Mutating a nanobody against a DUF2188 domain-containing protein

The target is a DUF2188 domain-containing protein from Comamonadaceae: MNKVKTTELSRPFGQFWPVSVLWEGDGALFPSEQSARWALRAIKRRLAEAGALAYHRGRLQVDPKKVAEIAHELAIEKARQRYSA

The starting nanobody, numbered sequentially along its chain: EVQLVESGGGLVQAGGSLGLSCSASGLTIGLNTMGWYRQAPGKQREFVARIRTFGRTKYADTVKGRFTISRDNAKNTVYLQMNSLKPEDTAVYYCSSKFALIERYWGQGTLVTVSS

This is the structural model for those sequences.
Amino acid sequence: MNKVKTTELSRPFGQFWPVSVLWEGDGALFPSEQSARWALRAIKRRLAEAGALAYHRGRLQVDPKKVAEIAHELAIEKARQRYSA
Amino acid sequence: EVQLVESGGGLVQAGGSLGLSCSASGLTIGLNTMGWYRQAPGKQREFVARIRTFGRTKYADTVKGRFTISRDNAKNTVYLQMNSLKPEDTAVYYCSSKFALIERYWGQGTLVTVSS
């Protein structure tokens, strides 16, 4: 039986990983695929500007450390804007 | 440089309680899965507890109901409250961090001895 597991999806391309790394495993940053993709939508432009997105073999990949940092920064900014504006 | 520094270990009587702390530098605990592991002499290191970035916790069956993991993101510190201690809980306790599938770091350990 030839099972094509997510081996290619789990291999890094430099600092870039398949997006599934954001919700899979015991080190996951988000509780689910849906929450991860929601968060990515909110910060995608910032990620692109920071060089945190790459296409590899036709699939979008992410730098998970930059995702974590930028998501955290956005959460702080939203709290500050709500209480300062 | 990442450092995880455990404290709070010591000698305690069976049935007693002890609180462990893990201070982190070089990483943000709120962006990592933080955990506690333990290793008794001659045994393999075993999982005790973990807390995810989004707050969900998990415990080894042998400690459920007796141990509580928590964190203080402002102090960059994770805690393990150990109650109803048994001699079988005697071990070196290690703090651990895990980021995605990528990085794992360990502290130096703190010895907990539970006397009967």
């Amino acid at each position: 039986m030839n099972k094509v597991k997510t081996t290619e999806l789990s291999r890094p391309f430099g600092q870039f990983w398949p997006v599934s790394v954001l919700w899979e495993g015991d080190g996951a940053l988000f509780p689910s695929e849906q929450s991860a993709r929601w968060a990515l939508r909110a910060i995608k432009r910032r990620l692109a500007e920071a060089g945190a997105l790459a296409y590899h073999r036709g699939r979008l990949q992410v730098d998970p450390k930059k995702v974590a940092e930028i998501a955290h920064e956005l959460a702080i900014e939203k709290a500050r804007q709500r209480y300062s504006a | 440089e990442v450092q995880l520094v455990e404290s709070g270990g010591g000698l305690v009587q069976a049935g007693g309680s002890l609180g462990l702390s893990c201070s982190a530098s070089g990483l943000t605990i709120g962006l990592n899965t933080m955990g506690w592991y333990r290793q008794a002499p001659g045994k393999q290191r075993e999982f005790v507890a973990r807390i995810r970035t989004f707050g969900r916790t998990k415990y080894a069956d042998t400690v459920k109901g007796r141990f509580t993991i928590s964190r203080d993101n402002a102090k960059n510190t994770v805690y393990l409250q150990m109650n109803s201690l048994k001699p079988e809980d005697t071990a070196v306790y290690y703090c651990s961090s895990k980021f995605a599938l990528i990085e794992r770091y360990w502290g130096q350990g703190t010895l907990v001895t539970v006397s009967s």

None of these binders was made or tested, and all structures and binding effects are predictions.

R52F/K58D/A100L is a better predicted binder than the starting nanobody and becomes the incumbent. In CDR3, Leu100 keeps alanine's main-chain hydrogen bond to target Gly27 and reaches into a nonpolar patch formed by Val21, Leu22, Ala28, Leu29 and Pro64. In CDR2, Phe52 gives up arginine's hydrogen bonds to the backbone of target Gly25 and Asp26 but still lies against Asp26, which gains a contact with binder Arg50 and a salt bridge with binder Lys98. Position 58 makes no lasting contact either way. Burying the leucine is an attractive explanation, though the mutations cannot be credited separately.

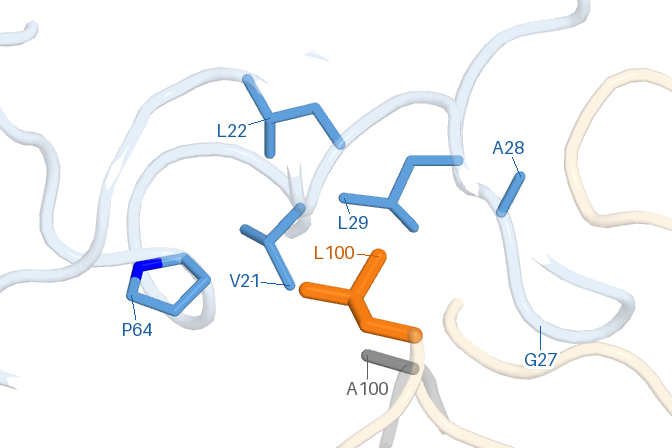
A100L beside target Val21, Leu22, Gly27, Ala28, Leu29 and Pro64, with the old side chain gray, the new one orange and the target's residues blue. Dashes in these pictures mark polar contacts in a single prediction; the text follows the consensus of the predictions, so the two can differ.

I102V/E103M/R104F gives a far poorer predicted binder, which cannot be placed reliably on the target. In the incumbent's CDR3, Ile102 rests on target Trp17 and Pro64, while Glu103 and Arg104 form salt bridges with target Lys65 and Asp26. Shortening the isoleucine and removing both charges plausibly costs packing and electrostatic attraction together.

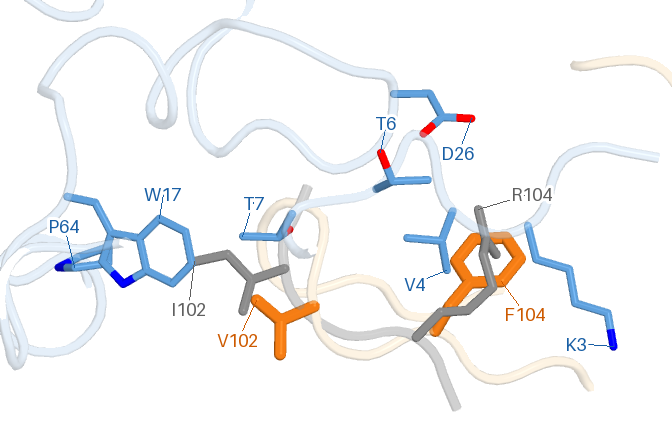
I102V and R104F, with target residues including Trp17, Asp26 and Pro64.

L100K/Y105F is also a much poorer predicted binder, with no dependable binding mode. Tyr105 has no steady contact to lose, so suspicion falls on Lys100, which would bring a charge into the hydrophobic patch that leucine fills.

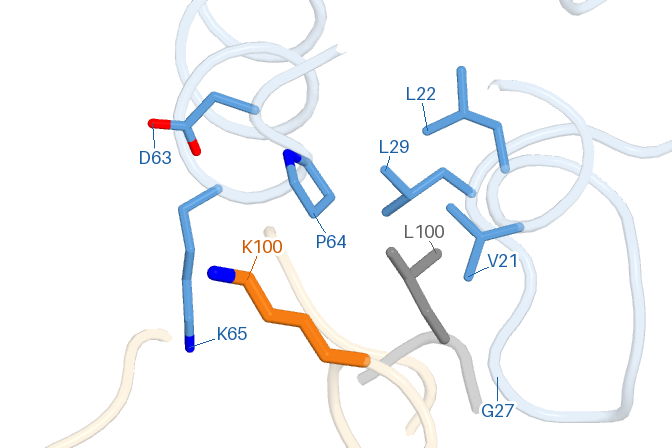
L100K, laid onto the earlier design's pose, near target Val21, Leu22, Leu29 and Pro64.

With G30D/F99L/Y105S, the nanobody is a far poorer predicted binder and its placement is uncertain. Of the replaced residues, only Phe99 in CDR3 makes steady contact, against target Leu29, Pro64, Lys65 and Ala68. Leucine may be a poor substitute for that flat ring, although the other mutations could disturb the loops.

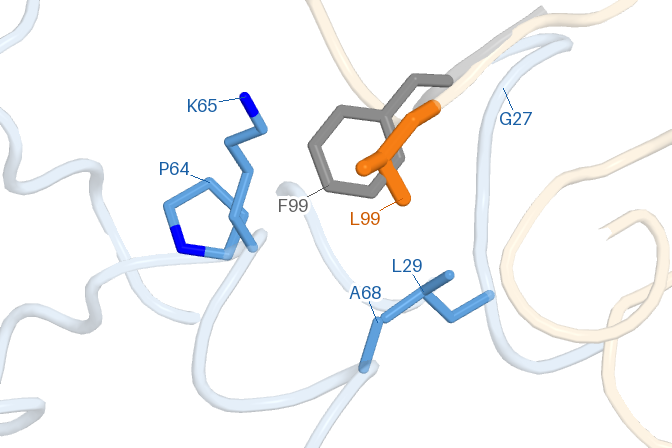
F99L with target Gly27, Leu29, Pro64, Lys65 and Ala68.

T53L alone makes a poorer predicted binder. Thr53 in CDR2 hydrogen-bonds to the backbone of target Leu29, presumably through its hydroxyl. Leucine is bulkier and has no such group, but the modelled complex is too uncertain to show what it does instead.

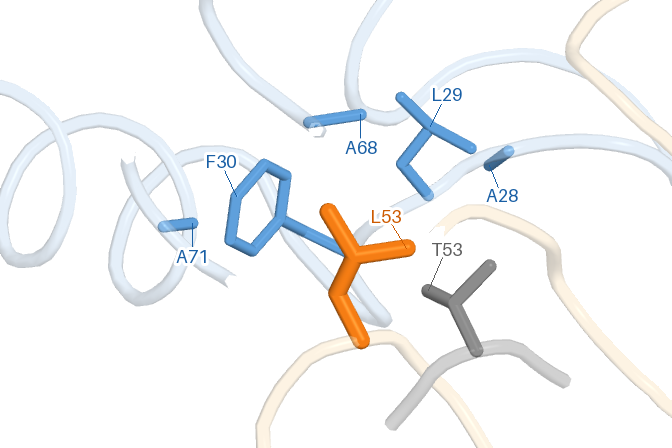
T53L near target Ala28, Leu29, Phe30 and Ala68.

F52G yields a poorer predicted binder, again without a trustworthy pose. Glycine removes the side chain that lies against target Asp26 and may also loosen CDR2. Since arginine and phenylalanine both make that contact, a substantial side chain seems useful here.

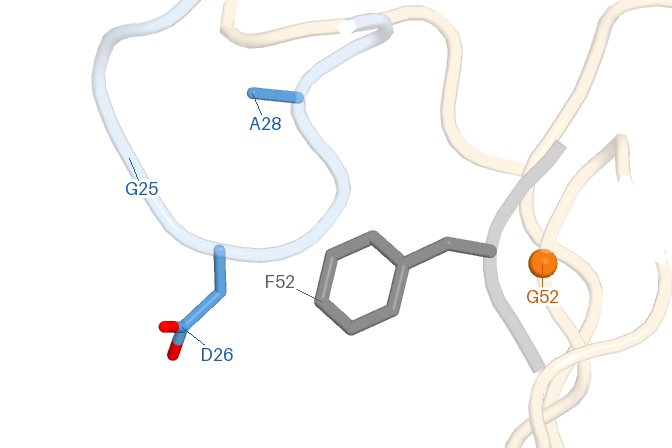
F52G beside target Gly25, Asp26 and Ala28.

T33V is a better predicted binder and takes over as the incumbent. Thr33 in CDR1 touches target Asp26 and hydrogen-bonds to its backbone, whereas valine settles against neighboring Gly27. The two side chains are nearly the same shape, so the result suggests that a methyl suits this spot better than a hydroxyl, whose hydrogen bond may not repay the cost of shedding water.

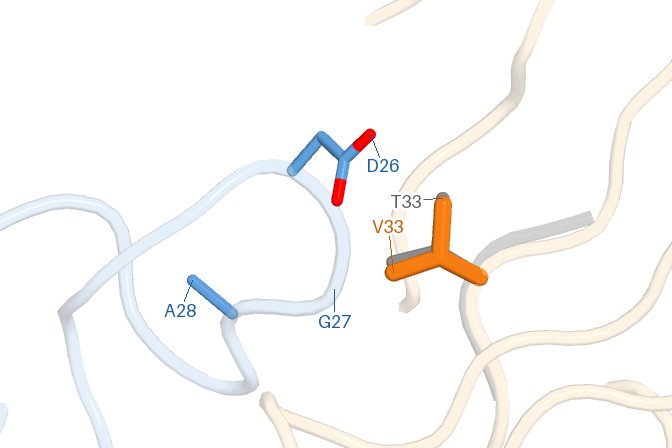
T33V beside target Asp26, Gly27 and Ala28.

F99I produces a far poorer predicted binder, with no reliable placement. Phe99 now lies across target Pro64, Lys65 and Ala68, at the start of a helix. Isoleucine is hydrophobic too, so this single mutation suggests that the ring's shape and reach matter.

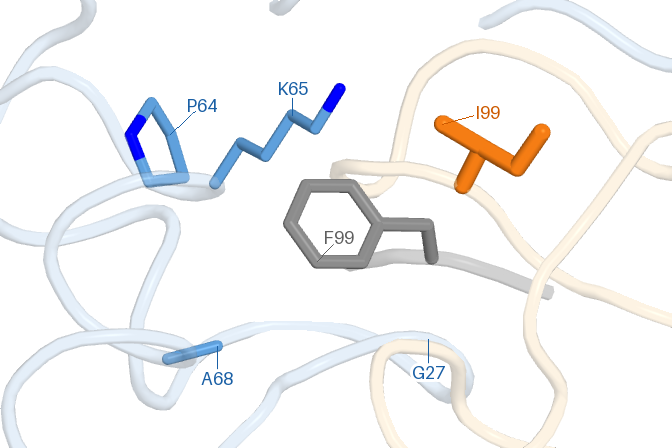
F99I with target Gly27, Pro64, Lys65 and Ala68.

T53L, now in the Val33 background, is a much poorer predicted binder. Leucine trades the hydrogen bond to target Leu29 for packing against Leu29 and Ala68, and the nanobody shifts. Binder Val33 moves from target Gly27 to Leu29, Phe52 moves from Asp26 to Phe30 and Pro31, and Arg50 loses its packing against Asp26. The new hydrophobic contacts apparently do not make up for leaving that loop.

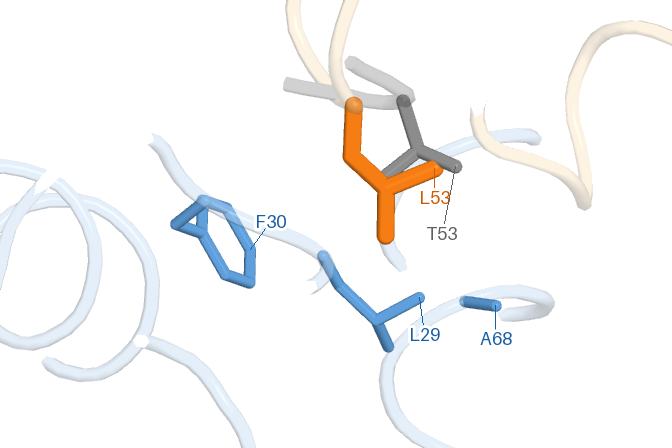
T53L near target Leu29, Phe30 and Ala68, with the old binder laid onto the new pose.

G30A/F54W makes a better predicted binder and is carried forward. In CDR2, Trp54 keeps phenylalanine's contacts with target Leu29, Phe30 and Pro31 and extends to Ala28. In CDR1, Ala30 just grazes target His72, where glycine had no steady contact, and elsewhere binder Leu101 picks up contact with target Val21. The larger ring may cover the loop more fully and alanine may stiffen CDR1, but their contributions are not separated.

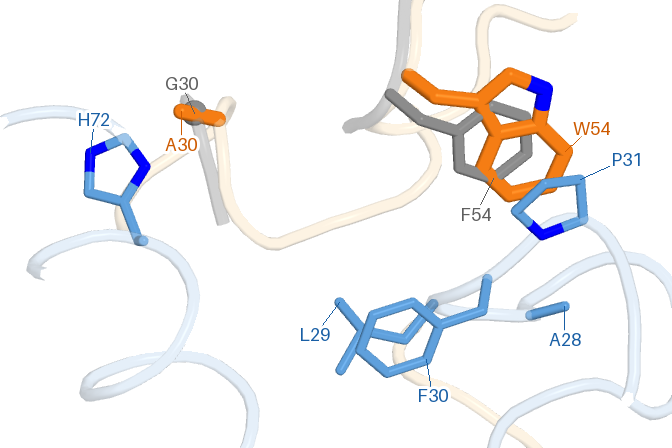
F54W and G30A with target Ala28, Leu29, Phe30, Pro31 and His72.

T53L on this new incumbent is a far poorer predicted binder. Leu53 contacts target Leu29, Phe30 and Ala68 and even makes a main-chain hydrogen bond to Leu29. Yet the pose moves, and binder Arg50 no longer rests against target Asp26. Simply having a hydrogen bond here seems insufficient, and threonine's size and bonding geometry probably matter.

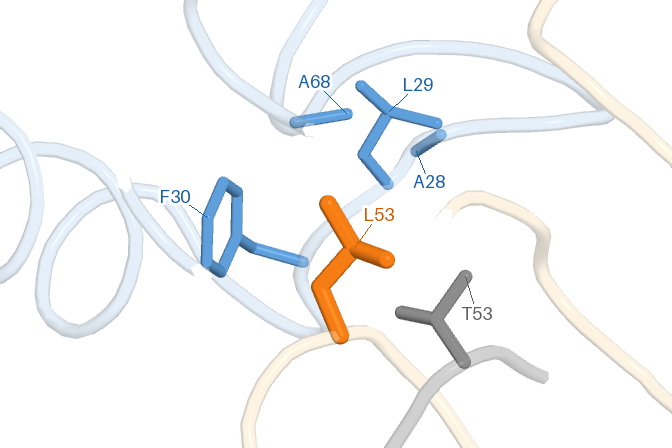
T53L beside target Ala28, Leu29, Phe30 and Ala68.

F99Y/L101V/I102F leaves the nanobody a much poorer predicted binder. In a shifted pose, Tyr99 leaves target Pro64, Lys65 and Ala68 for Leu29. Phe102 sits on Pro64 and Lys65 but loses isoleucine's contact with Trp17, which Val101 now touches along with Val21. Binder Arg50 and Lys98 lose their salt bridges to target Asp26, and binder Leu31 parts from Glu69. Reshaping CDR3 thus appears to unsettle contacts beyond the mutated positions.

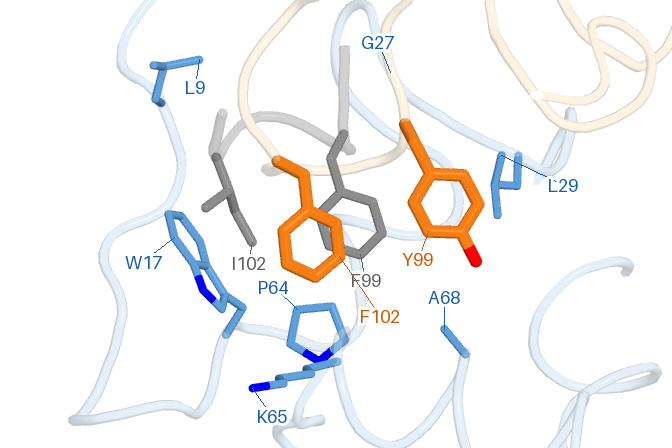
F99Y and I102F, with target residues including Trp17, Leu29, Pro64, Lys65 and Ala68.

F99I/L101P/I102E is a far poorer predicted binder as well. The nanobody is displaced, and Ile99 retains only target Lys65 among the ring's partners. Pro101 swaps Val21 for Trp17, while Glu102 keeps Trp17 but loses Pro64. Proline constrains the loop and glutamate brings charge to a nonpolar site, though F99I is damaging enough alone to account for the result.

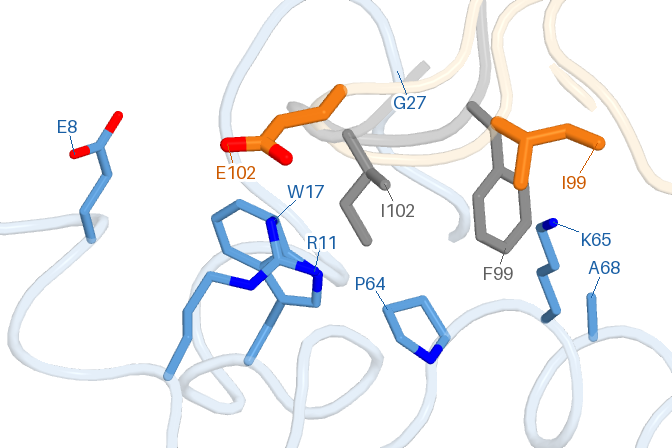
F99I and I102E, with target residues including Trp17, Pro64, Lys65 and Ala68.

T28K/T53L gives a much poorer predicted binder. Binder position 28 in CDR1 has no steady contact before or after. Leu53 leans on target Leu29 without a hydrogen bond, and as the pose shifts, binder Trp54 loses target Leu29 and Pro31. Binder Leu100 loses Leu22, while Leu101 gains Leu9. Given its behavior alone, T53L is the likely cause.

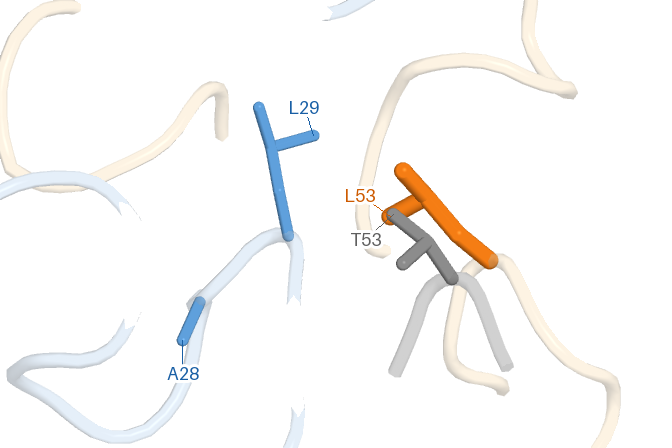
T53L next to target Ala28 and Leu29.

For T53L/R56S/L101P, the result is a far poorer predicted binder. Leu53 contacts target Leu29 and Ala68, with a main-chain hydrogen bond to Leu29. Ser56 in CDR2 touches target Pro31, where arginine had no steady partner, and Pro101 exchanges Val21 for Trp17. Binder Val33 and Phe52 slide toward target Leu29, and their contacts with Gly27 and Asp26 disappear, as does Arg50's packing. This resembles the displacement seen with T53L alone.

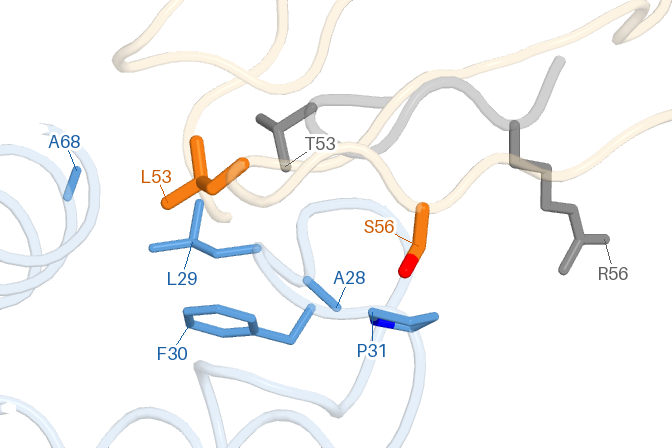
T53L and R56S with target Ala28, Leu29, Phe30, Pro31 and Ala68.

I29V/T53L is likewise a much poorer predicted binder. Binder position 29 in CDR1 makes no steady contact as either residue. Leu53 bonds through its main chain to target Leu29 and nestles against Leu29, Phe30 and Ala68. In the altered pose, binder Ala30 presses on target His72, and Val33 and Phe52 reach Leu29, but Val33 leaves Gly27 and Arg50 loses its salt bridge to Asp26. Leucine's bulk again seems to move the nanobody off its preferred seat.

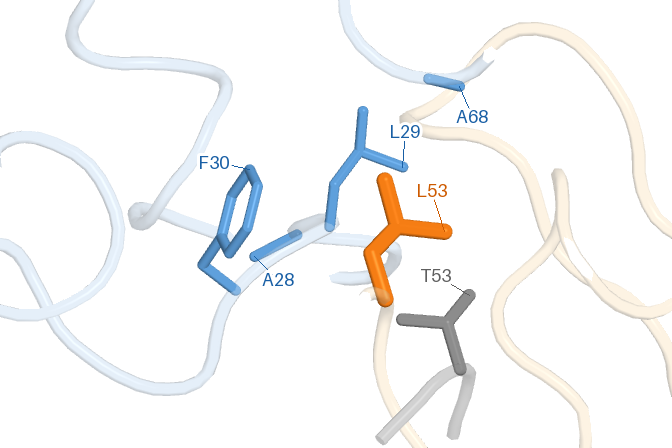
T53L among target Ala28, Leu29, Phe30 and Ala68.

F99I, made on the incumbent carrying Trp54, is a far poorer predicted binder. Where phenylalanine covers target Pro64, Lys65 and Ala68, isoleucine only brushes Gly27 and Lys65. This supports the idea that a shorter, branched side chain cannot span the helix surface.

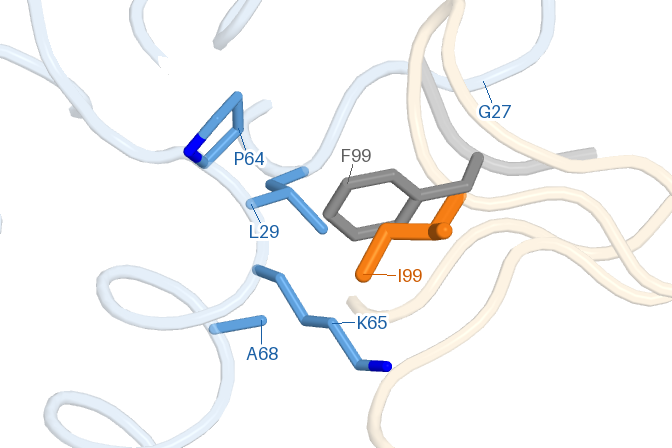
F99I near target Gly27, Leu29, Pro64, Lys65 and Ala68.

W54F/L100P/E103P results in a much poorer predicted binder. Pro100 has no amide hydrogen to donate, and it loses the main-chain bond to target Gly27 and all of leucine's packing except with Leu29. Pro103 gives up the salt bridge to target Lys65. The nanobody shifts, taking Phe54 to target Phe30, Ala39 and Ala71, and binder Val33, Arg50 and Phe52 lose their packing around Asp26 and Gly27. Earlier incumbents tolerate Phe54, so the prolines are the likelier problem.

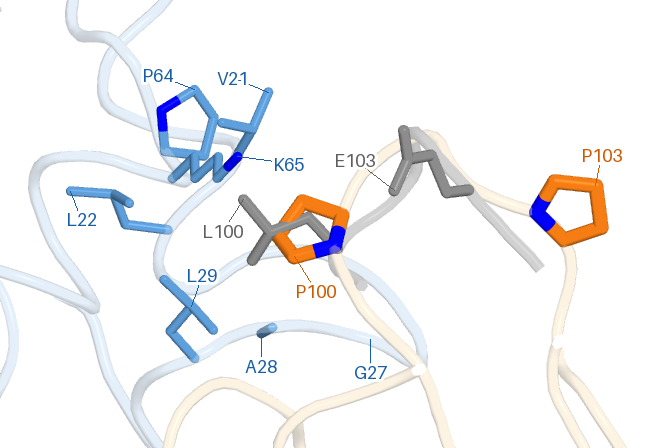
L100P and E103P, with target residues including Val21, Leu22, Gly27, Leu29, Pro64 and Lys65.

The best design overall carries G30A/T33V/R52F/F54W/K58D/A100L. It is a far better predicted binder than the starting nanobody, and its modelled interface is moderately confident.

Its sequence is: EVQLVESGGGLVQAGGSLGLSCSASGLTIALNVMGWYRQAPGKQREFVARIFTWGRTDYADTVKGRFTISRDNAKNTVYLQMNSLKPEDTAVYYCSSKFLLIERYWGQGTLVTVSS

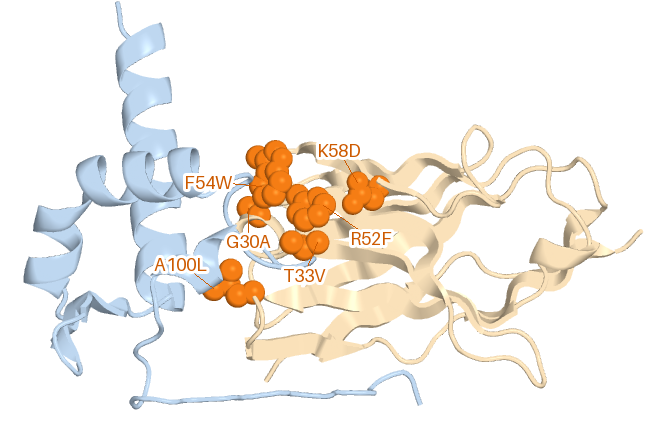
The whole final complex, with the target pale blue, the binder pale orange and the side chains that differ from the start as orange spheres.

The predictions favor a binder that grips the target's loop from Asp26 to Pro31 while covering the neighboring helices with hydrophobic side chains. In CDR3, that means phenylalanine at 99 against target Pro64, Lys65 and Ala68, and leucine at 100 in the patch around Val21, Leu22 and Leu29, with its main chain bonded to Gly27. Binder Leu101 and Ile102 extend the cover over target Val21, Trp17 and Pro64. Complementary charges accompany this packing, with binder Arg50, Lys98 and Arg104 at target Asp26 and binder Glu103 at target Lys65.

In the other loops, the favored residues are a small nonpolar valine at 33, a substantial side chain at 52, threonine at 53 bonded to the backbone of target Leu29, and a broad aromatic at 54. Binder Leu31 lies along target Ala68, Glu69 and His72.

The clearest things to avoid, each shown by a single mutation, are leucine at 53, isoleucine at 99 and glycine at 52. Combined mutations also argue, less directly, against charge at 100 or 102, prolines in this stretch of CDR3, and removing the charges at 103 and 104. Added hydrophobic contact is not favored when it pulls the nanobody away from target Asp26 and Gly27.